Target, a DUF4286 family protein from Shimazuella (possibly one domain of it): MYIITLILELTPETDYKQIIEFYEKKIALPSLKIPAIERINCVQLISTPYNDYDTRPLRNLFYQIQISFTSEEAVEEALQMPETMGLIQRFIIFSKCKFHFFVGHEHTFYKEQPE

Starting design, a 77-residue minibinder: MRKRMTSKELREFLRDFFEALDEWSEFVMEQAAILEEAMRKTGDEEEKARLYEEFLAVASAKFDSLIADLFEKHRGR

Structure prediction before any mutation:
């Protein structure tokens, strides 16, 4: 699947609990009504064993949102809908954090089920 | 008939789109800081509501401008 990933970074103005709650209650579910979106996966990033001077300033990353699309055409279709732009506006306006955007492909492996 | 973007064209569009979102997010944070300072100077809840509505209008107008420029840049010839 084609994936757009958002990783959210704290700033001094950031209330991370409020942002996560707002996204999950007000943005994620309405976004799933967009036909082009197959799935949304959210991960709260609780900790990292690394510090800033060793690897990068990773300790301020607090949340990951993965939006899965069935195809590249589905991404293009979603971006042409006014509803998509409205959801983006509402989320970014509410959030007082930095955003990091990634595009990728999802490969999923499942544990074999014993019979 | 609508012409679909190639994979390369889509990647270029998404790069510019994310850059526009980054620019807009910074603009919104700057405007939010101005709003918070203005709201701190008044105790009138009706003035605070008016200031918030002004902020939303300014943010939305900037977003529409950035998105319009994005789509114009990526329009086929």
């Amino acid at each position: 699947m084609y994936i757009i990933t958002l990783i959210l970074e704290l700033t001094p103005e950031t209330d991370y609990k409020q942002i996560i709650e707002f996204y999950e209650k007000k943005i994620a579910l309405p976004s799933l009504k967009i036909p082009a979106i197959e799935r949304i996966n959210c991960v709260q990033l609780i900790s990292t064993p690394y510090n800033d001077y060793d690897t990068r300033p990773l300790r301020n990353l607090f949340y990951q949102i993965q939006i899965s699309f069935t195809s590249e055409e589905a991404v293009e279709e979603a971006l042409q809908m006014p509803e998509t732009m409205g959801l983006i506006q509402r989320f970014i306006i509410f959030s007082k954090c930095k955003f990091h955007f990634f595009v990728g492909h999802e490969h999923t492996f499942y544990k074999e089920q014993p019979e | 008939m609508r012409k679909r973007m190639t994979s390369k064209e889509l990647r270029e569009f998404l790069r510019d789109f994310f850059e526009a979102l980054d620019e807009w997010s910074e603009f919104v944070m700057e405007q939010a800081a101005i709003l918070e300072e203005a709201m701190r100077k008044t105790g009138d809840e009706e003035e605070k509501a008016r200031l918030y509505e002004e902020f939303l209008a300014v943010a939305s107008a900037k977003f529409d401008s950035l998105i319009a420029d994005l789509f114009e840049k990526h329009r086929g010839r």

The site on the target combines helical residues from Glu72 to Ile93, the strand residues Tyr2, Ile4, Phe99, Phe101 and Val103, and the loop residues Thr11, Lys96 and Cys97. The binder faces it with two helices and an N-terminal loop. All structures and binding effects here are computed estimates that only experiments could confirm.

Each trial changes binder residues in the current lead, the best design so far, which at first is the starting design.

## Trial 1

What happens with R4F in the N-terminal loop and H74W in the second helix?

Predicted affinity stays about the same, and neither change is kept. The binder's Arg4 forms a salt bridge with the target's Glu73. Phenylalanine gives this up and lies against Glu73, Glu76 and Glu77, so broader packing may offset the lost charge pair. Binder position 74 has no steady target contact with either side chain.

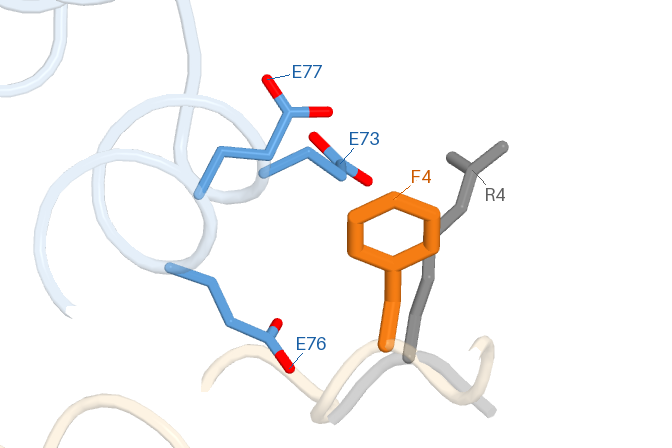
R4F beside the target's Glu73, Glu76 and Glu77, with the old side chain in gray, the new one in orange and target residues in blue. The close-ups each come from a single predicted structure, whose polar contacts are dashed; the discussion ignores those that don't recur across predictions.

## Trial 2

How do E36G in the first helix and F63M in the second fare together?

The calculation strongly disfavors the pair, so the current lead stands. Glycine removes the binder's salt bridge to the target's Lys96 and generally destabilizes helices. At binder position 63, phenylalanine touches the target's Met85 and Gln89, while methionine keeps only Gln89. The binder's Ile67 picks up Met85, but its Leu21 loses the target's Ile92. Either change could be responsible.

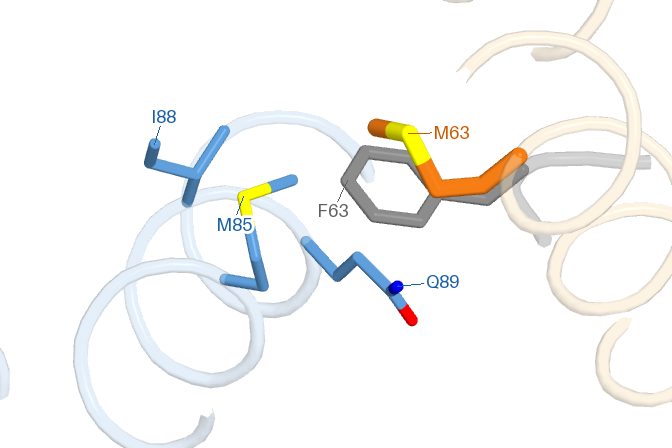
F63M with the target's Met85, Ile88 and Gln89.

## Trial 3

What does M1H do at the binder's N-terminus?

It makes little difference to predicted binding and is set aside. Neither methionine nor histidine holds a steady contact with the target, which probably explains the indifference.

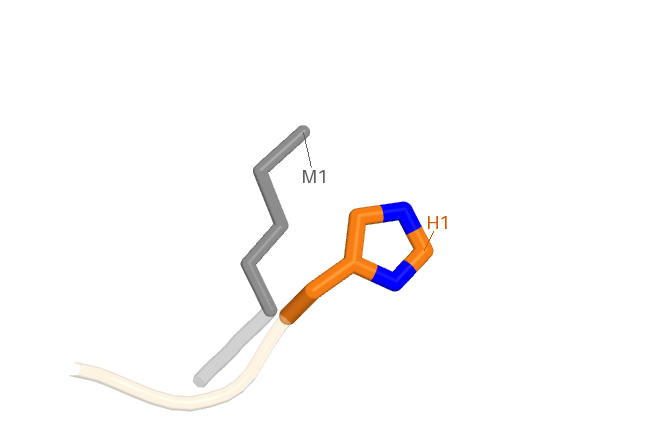
M1H, with no target residue close enough to be drawn.

## Trial 4

What follows from R4K in the loop and F18K in the first helix?

Together they are expected to reduce affinity sharply, and both are discarded. The binder's Lys4 preserves the salt bridge to the target's Glu73. The binder's Phe18 rests on the target's Ile4, Phe101 and Val103, a nonpolar patch of strand. Lysine there touches Phe99 and Phe101 and hydrogen-bonds to the Phe99 backbone, but loses Ile4 and Val103. The binder's Leu21 also loses Phe101, and its Met5 loses a backbone hydrogen bond with the target's Glu76. A charge on this patch is a plausible cost, though the pair alone cannot establish that.

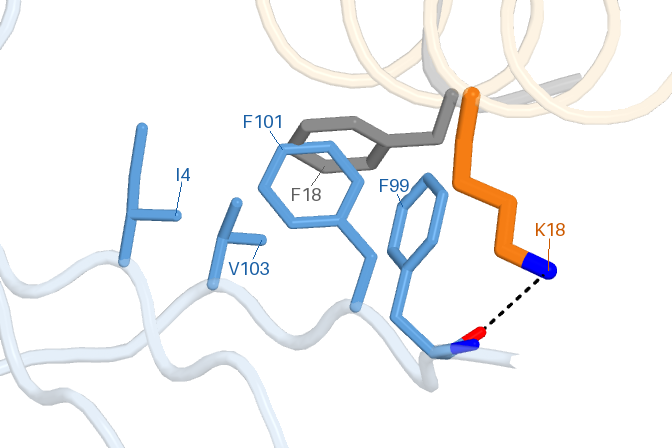
F18K with the target's Ile4, Phe99, Phe101 and Val103.

## Trial 5

How does A33R in the first helix affect the design?

The calculation is essentially indifferent, and alanine stays. The binder's Ala33 has no steady target contact, whereas arginine reaches the target's Glu13 to form a salt bridge. Charge pairs at the edge of an interface compete with water, which may be why this one adds so little.

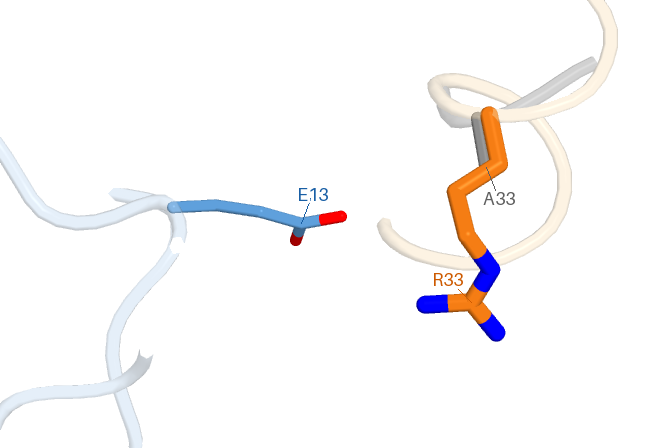
A33R with the target's Glu13.

## Trial 6

What does F18K do on its own?

It is expected to hurt binding and is not kept. Of the target's Ile4, Phe101 and Val103, lysine retains only Phe101, and the binder's Leu21 again loses that ring. The patch appears to need a large nonpolar partner. The penalty is smaller than in trial 4, hinting that R4K adds a cost there despite keeping its salt bridge.

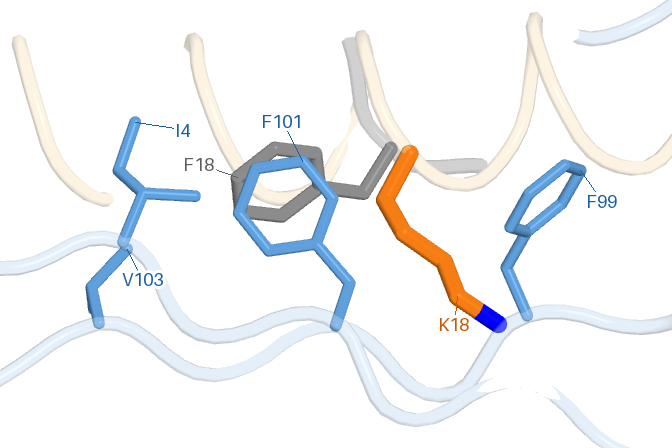
F18K with the target's Ile4, Phe99, Phe101 and Val103.

## Trial 7

What is the effect of L10Y, early in the first helix?

A large drop in affinity is predicted, so leucine remains. The binder's Leu10 sits against the target's Glu72, while tyrosine only grazes Glu72 and Glu76. Nearby, the binder's Met5 and Ser7 lose their hydrogen bonds to Glu76 and Glu72, and its Phe13 leaves the target's Leu79. The bulkier ring seems to unseat this end of the binder, despite a new contact between the binder's Phe71 and the target's Gln80.

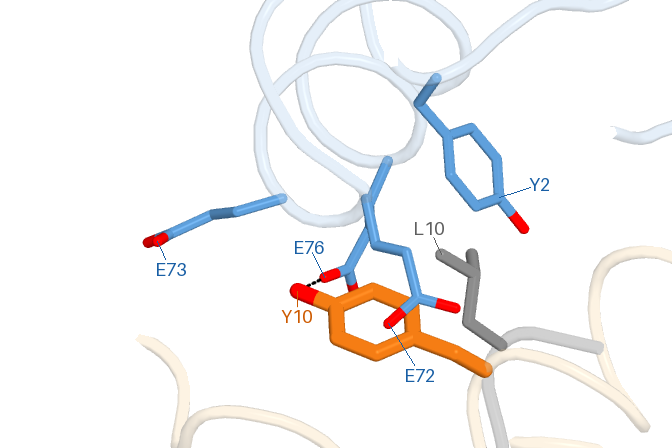
L10Y with the target's Tyr2, Glu72, Glu73 and Glu76.

## Trial 8

What comes of F13L and F63L, one in each helix?

This combination is heavily disfavored by the calculation and is dropped. The binder's Phe13 packs against the target's Leu79, which leucine scarcely reaches. The binder's Leu63 keeps the target's Gln89 but leaves Met85 to the binder's Ile67. The binder's Met5 hydrogen bond and the contact of its Leu21 with the target's Ile92 also disappear. Leucine may be too small to fill these spaces, but the cost cannot be divided between the changes.

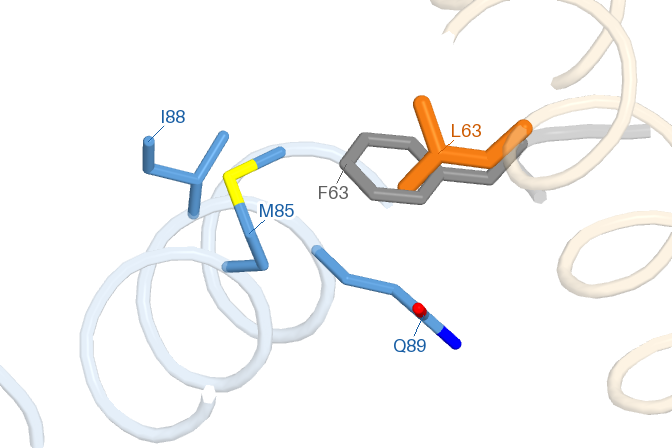
F63L with the target's Met85, Ile88 and Gln89.

## Trial 9

How does R4F fare alongside D22N in the first helix?

The pair is expected to enhance affinity, and both changes enter the current lead. The binder's Phe4 again trades a salt bridge for packing along the target's Glu73, Glu76 and Glu77. Binder position 22 only brushes the target's Phe99 and Phe101, before and after, so its contacts offer no explanation. A neutral amide may suit those rings better than a charge, but neither change is tested alone.

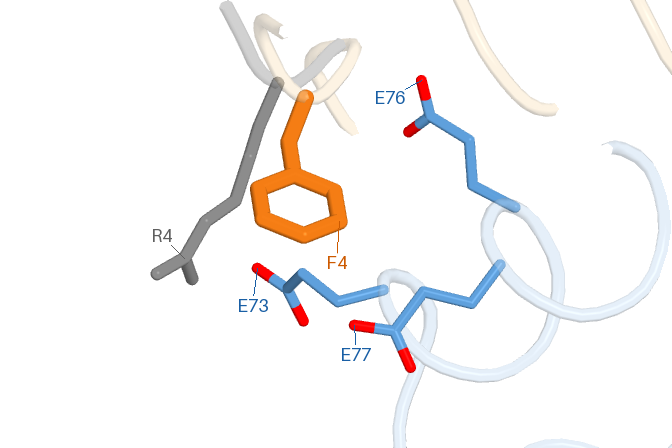
R4F with the target's Glu73, Glu76 and Glu77.

## Trial 10

What happens when F17L is combined with N22D, both in the first helix?

Predicted binding weakens, and the current lead keeps Phe17 and Asn22. Phe17 spans the target's Leu79, Met85 and Ile88, whereas leucine makes only a glancing contact with Leu79. Aspartate remains at the fringe of the target's Phe99 and Phe101. The lost nonpolar packing is a likely cost, although N22D also undoes part of trial 9 and may contribute.

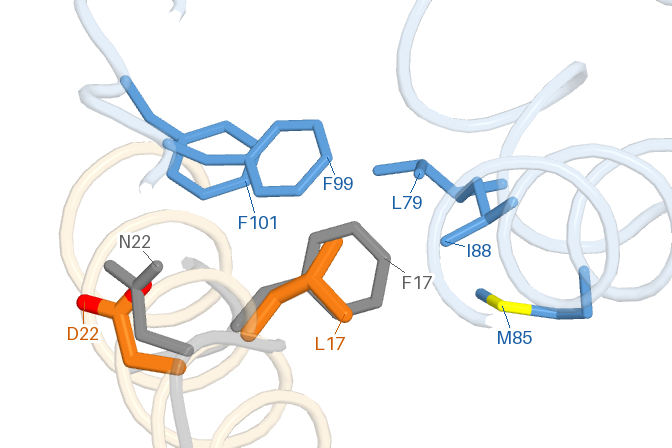
F17L and N22D with the target's Leu79, Met85, Ile88, Phe99 and Phe101.

## Trial 11

What does the charge reversal E36R do in the first helix?

It is expected neither to help nor to hurt appreciably, so glutamate stays. The binder's Glu36 pairs with the target's Lys96. Arginine pairs with the target's Glu13 instead, while sitting near the like charge of Lys96. With both charges close by, this spot apparently accepts either sign.

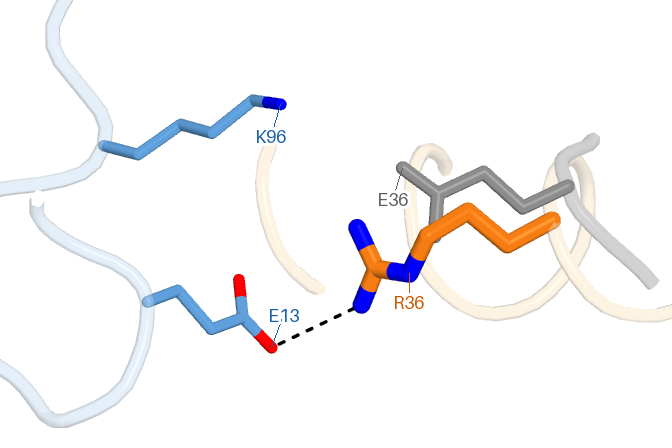
E36R with the target's Glu13 and Lys96.

## Trial 12

How does the design respond to L14Q in the first helix?

The change is expected to hurt binding badly and is rejected. The binder's Leu14 nestles among the target's Tyr2, Val75 and Val103, where helix meets sheet. Glutamine touches and hydrogen-bonds to Tyr2 but loses both valines. That bond probably cannot repay the lost packing and the cost of taking an amide out of water.

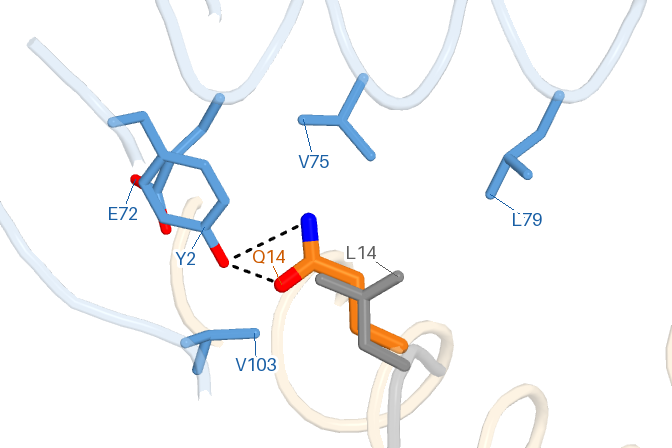
L14Q with the target's Tyr2, Glu72, Val75, Leu79 and Val103.

## Trial 13

What is the result of F55I and F63Y, both in the second helix?

The calculation disfavors them, and neither is carried forward. The binder's Phe55 lightly touches the target's Ile93, while isoleucine has no steady contact. The binder's Tyr63 keeps the target's Met85 and Gln89 and adds a hydrogen bond to the Met85 backbone. Other contacts shift too, with the binder's Leu14 losing the target's Val103. Whether the smaller residue or the added hydroxyl does the harm is unresolved.

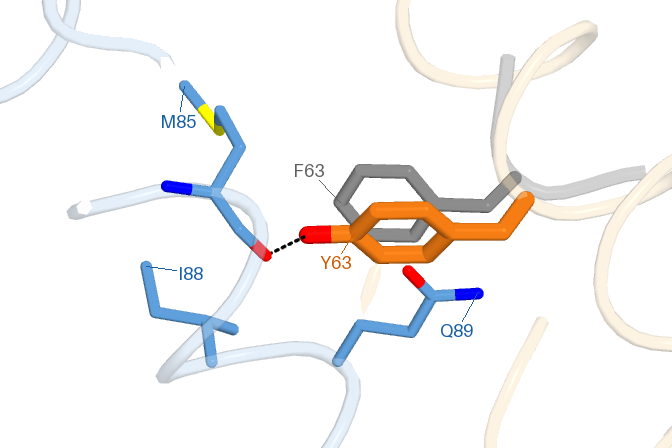
F63Y with the target's Met85, Ile88 and Gln89.

## Trial 14

What does R11Q do in the first helix?

Expected affinity is about unchanged, and the current lead stands. Arginine and glutamine both merely skim the target's Tyr2, so the charge at this binder position seems to matter little.

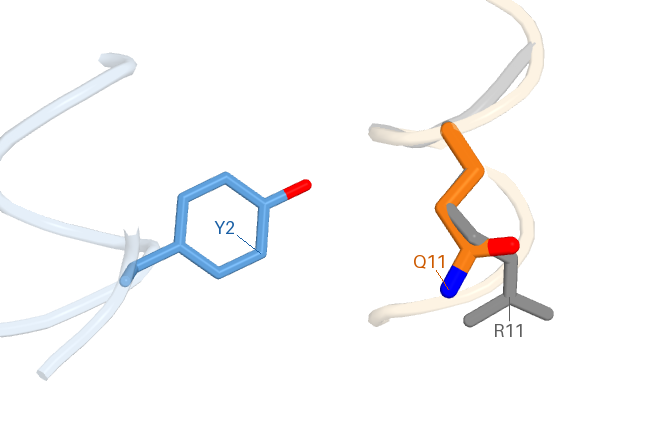
R11Q with the target's Tyr2.

## Trial 15

How do S7I and F18H, both in the first helix, affect binding?

They are expected to reduce affinity greatly and are left out. Isoleucine cannot make the hydrogen bond that the binder's Ser7 forms with the target's Glu72. The binder's His18 touches the target's Phe101 and hydrogen-bonds to its backbone, but loses Ile4 and Val103. This echoes lysine at the same position, though the loss of Ser7 may share the blame.

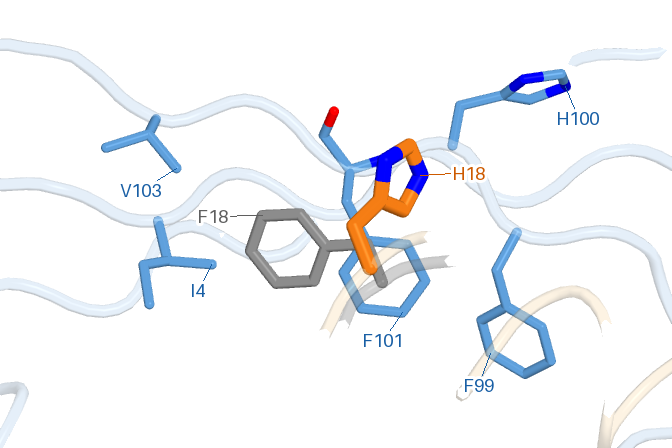
F18H with the target's Ile4, Phe99, His100, Phe101 and Val103.

## Trial 16

What is the outcome of W24F in the first helix?

It is expected to help binding and joins the current lead. Phenylalanine keeps tryptophan's contacts with the target's Gln89, Ile92 and Ile93. The gains appear nearby: the binder's Ser25 now touches the target's Phe99 and hydrogen-bonds to the Cys97 backbone, and the binder's Ala59 meets Ile93. The smaller ring may let both helices settle closer to the target.

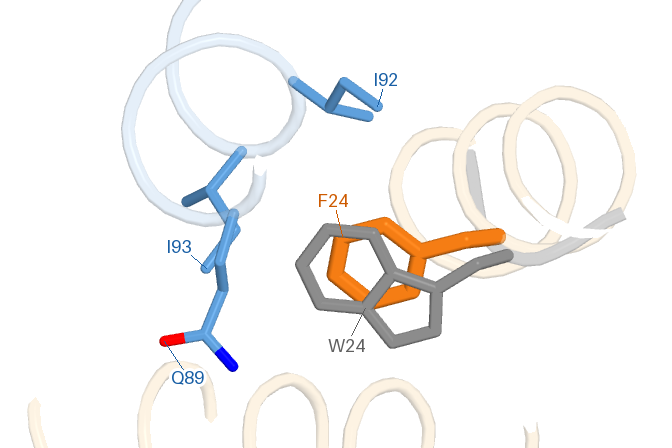
W24F with the target's Gln89, Ile92 and Ile93.

## The resulting design

The best design overall carries R4F, D22N and W24F. It is favored by the calculation over the starting design, and its interface is predicted with confidence.

Final sequence: MRKFMTSKELREFLRDFFEALNEFSEFVMEQAAILEEAMRKTGDEEEKARLYEEFLAVASAKFDSLIADLFEKHRGR

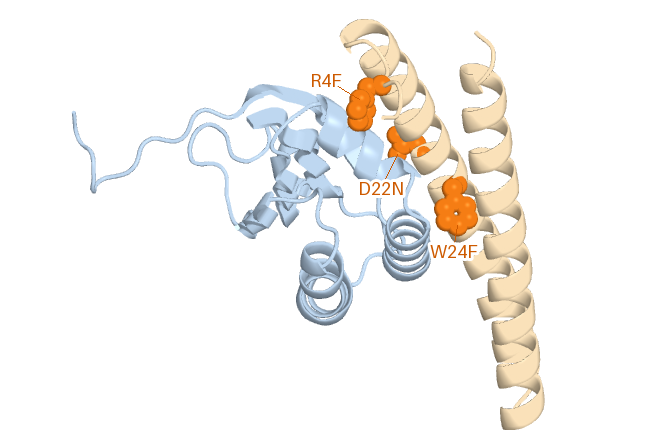
The whole final complex, with the target in pale blue, the binder in pale orange and side chains that differ from the start as orange spheres.

## What does this target want from a binder?

The predictions favor a nonpolar face on the binder's first helix. Leu14 and Phe18 cover the target's Tyr2, Ile4, Val75, Phe101 and Val103, and the polar or charged replacements tried there are disfavored even when they add hydrogen bonds. The binder's Leu21, never changed, links the target's Ile88, Ile92 and Phe101.

Size also matters, with the calculation preferring leucine to tyrosine at binder position 10 and phenylalanine to tryptophan at 24. It favors keeping the binder's Phe13, Phe17, Phe55 and Phe63 against the target's helical residues, and Ser7 as a hydrogen-bond partner for the target's Glu72, though these are tested only in paired changes. The binder's Phe4 and Asn22 are likewise favored as a pair.

Little predicted gain comes from the changes at binder positions 1 and 11, or from new salt bridges at 33 and 36. Overall, the predictions favor close nonpolar packing, without polar groups over the target's strand patch or extra bulk at binder position 10.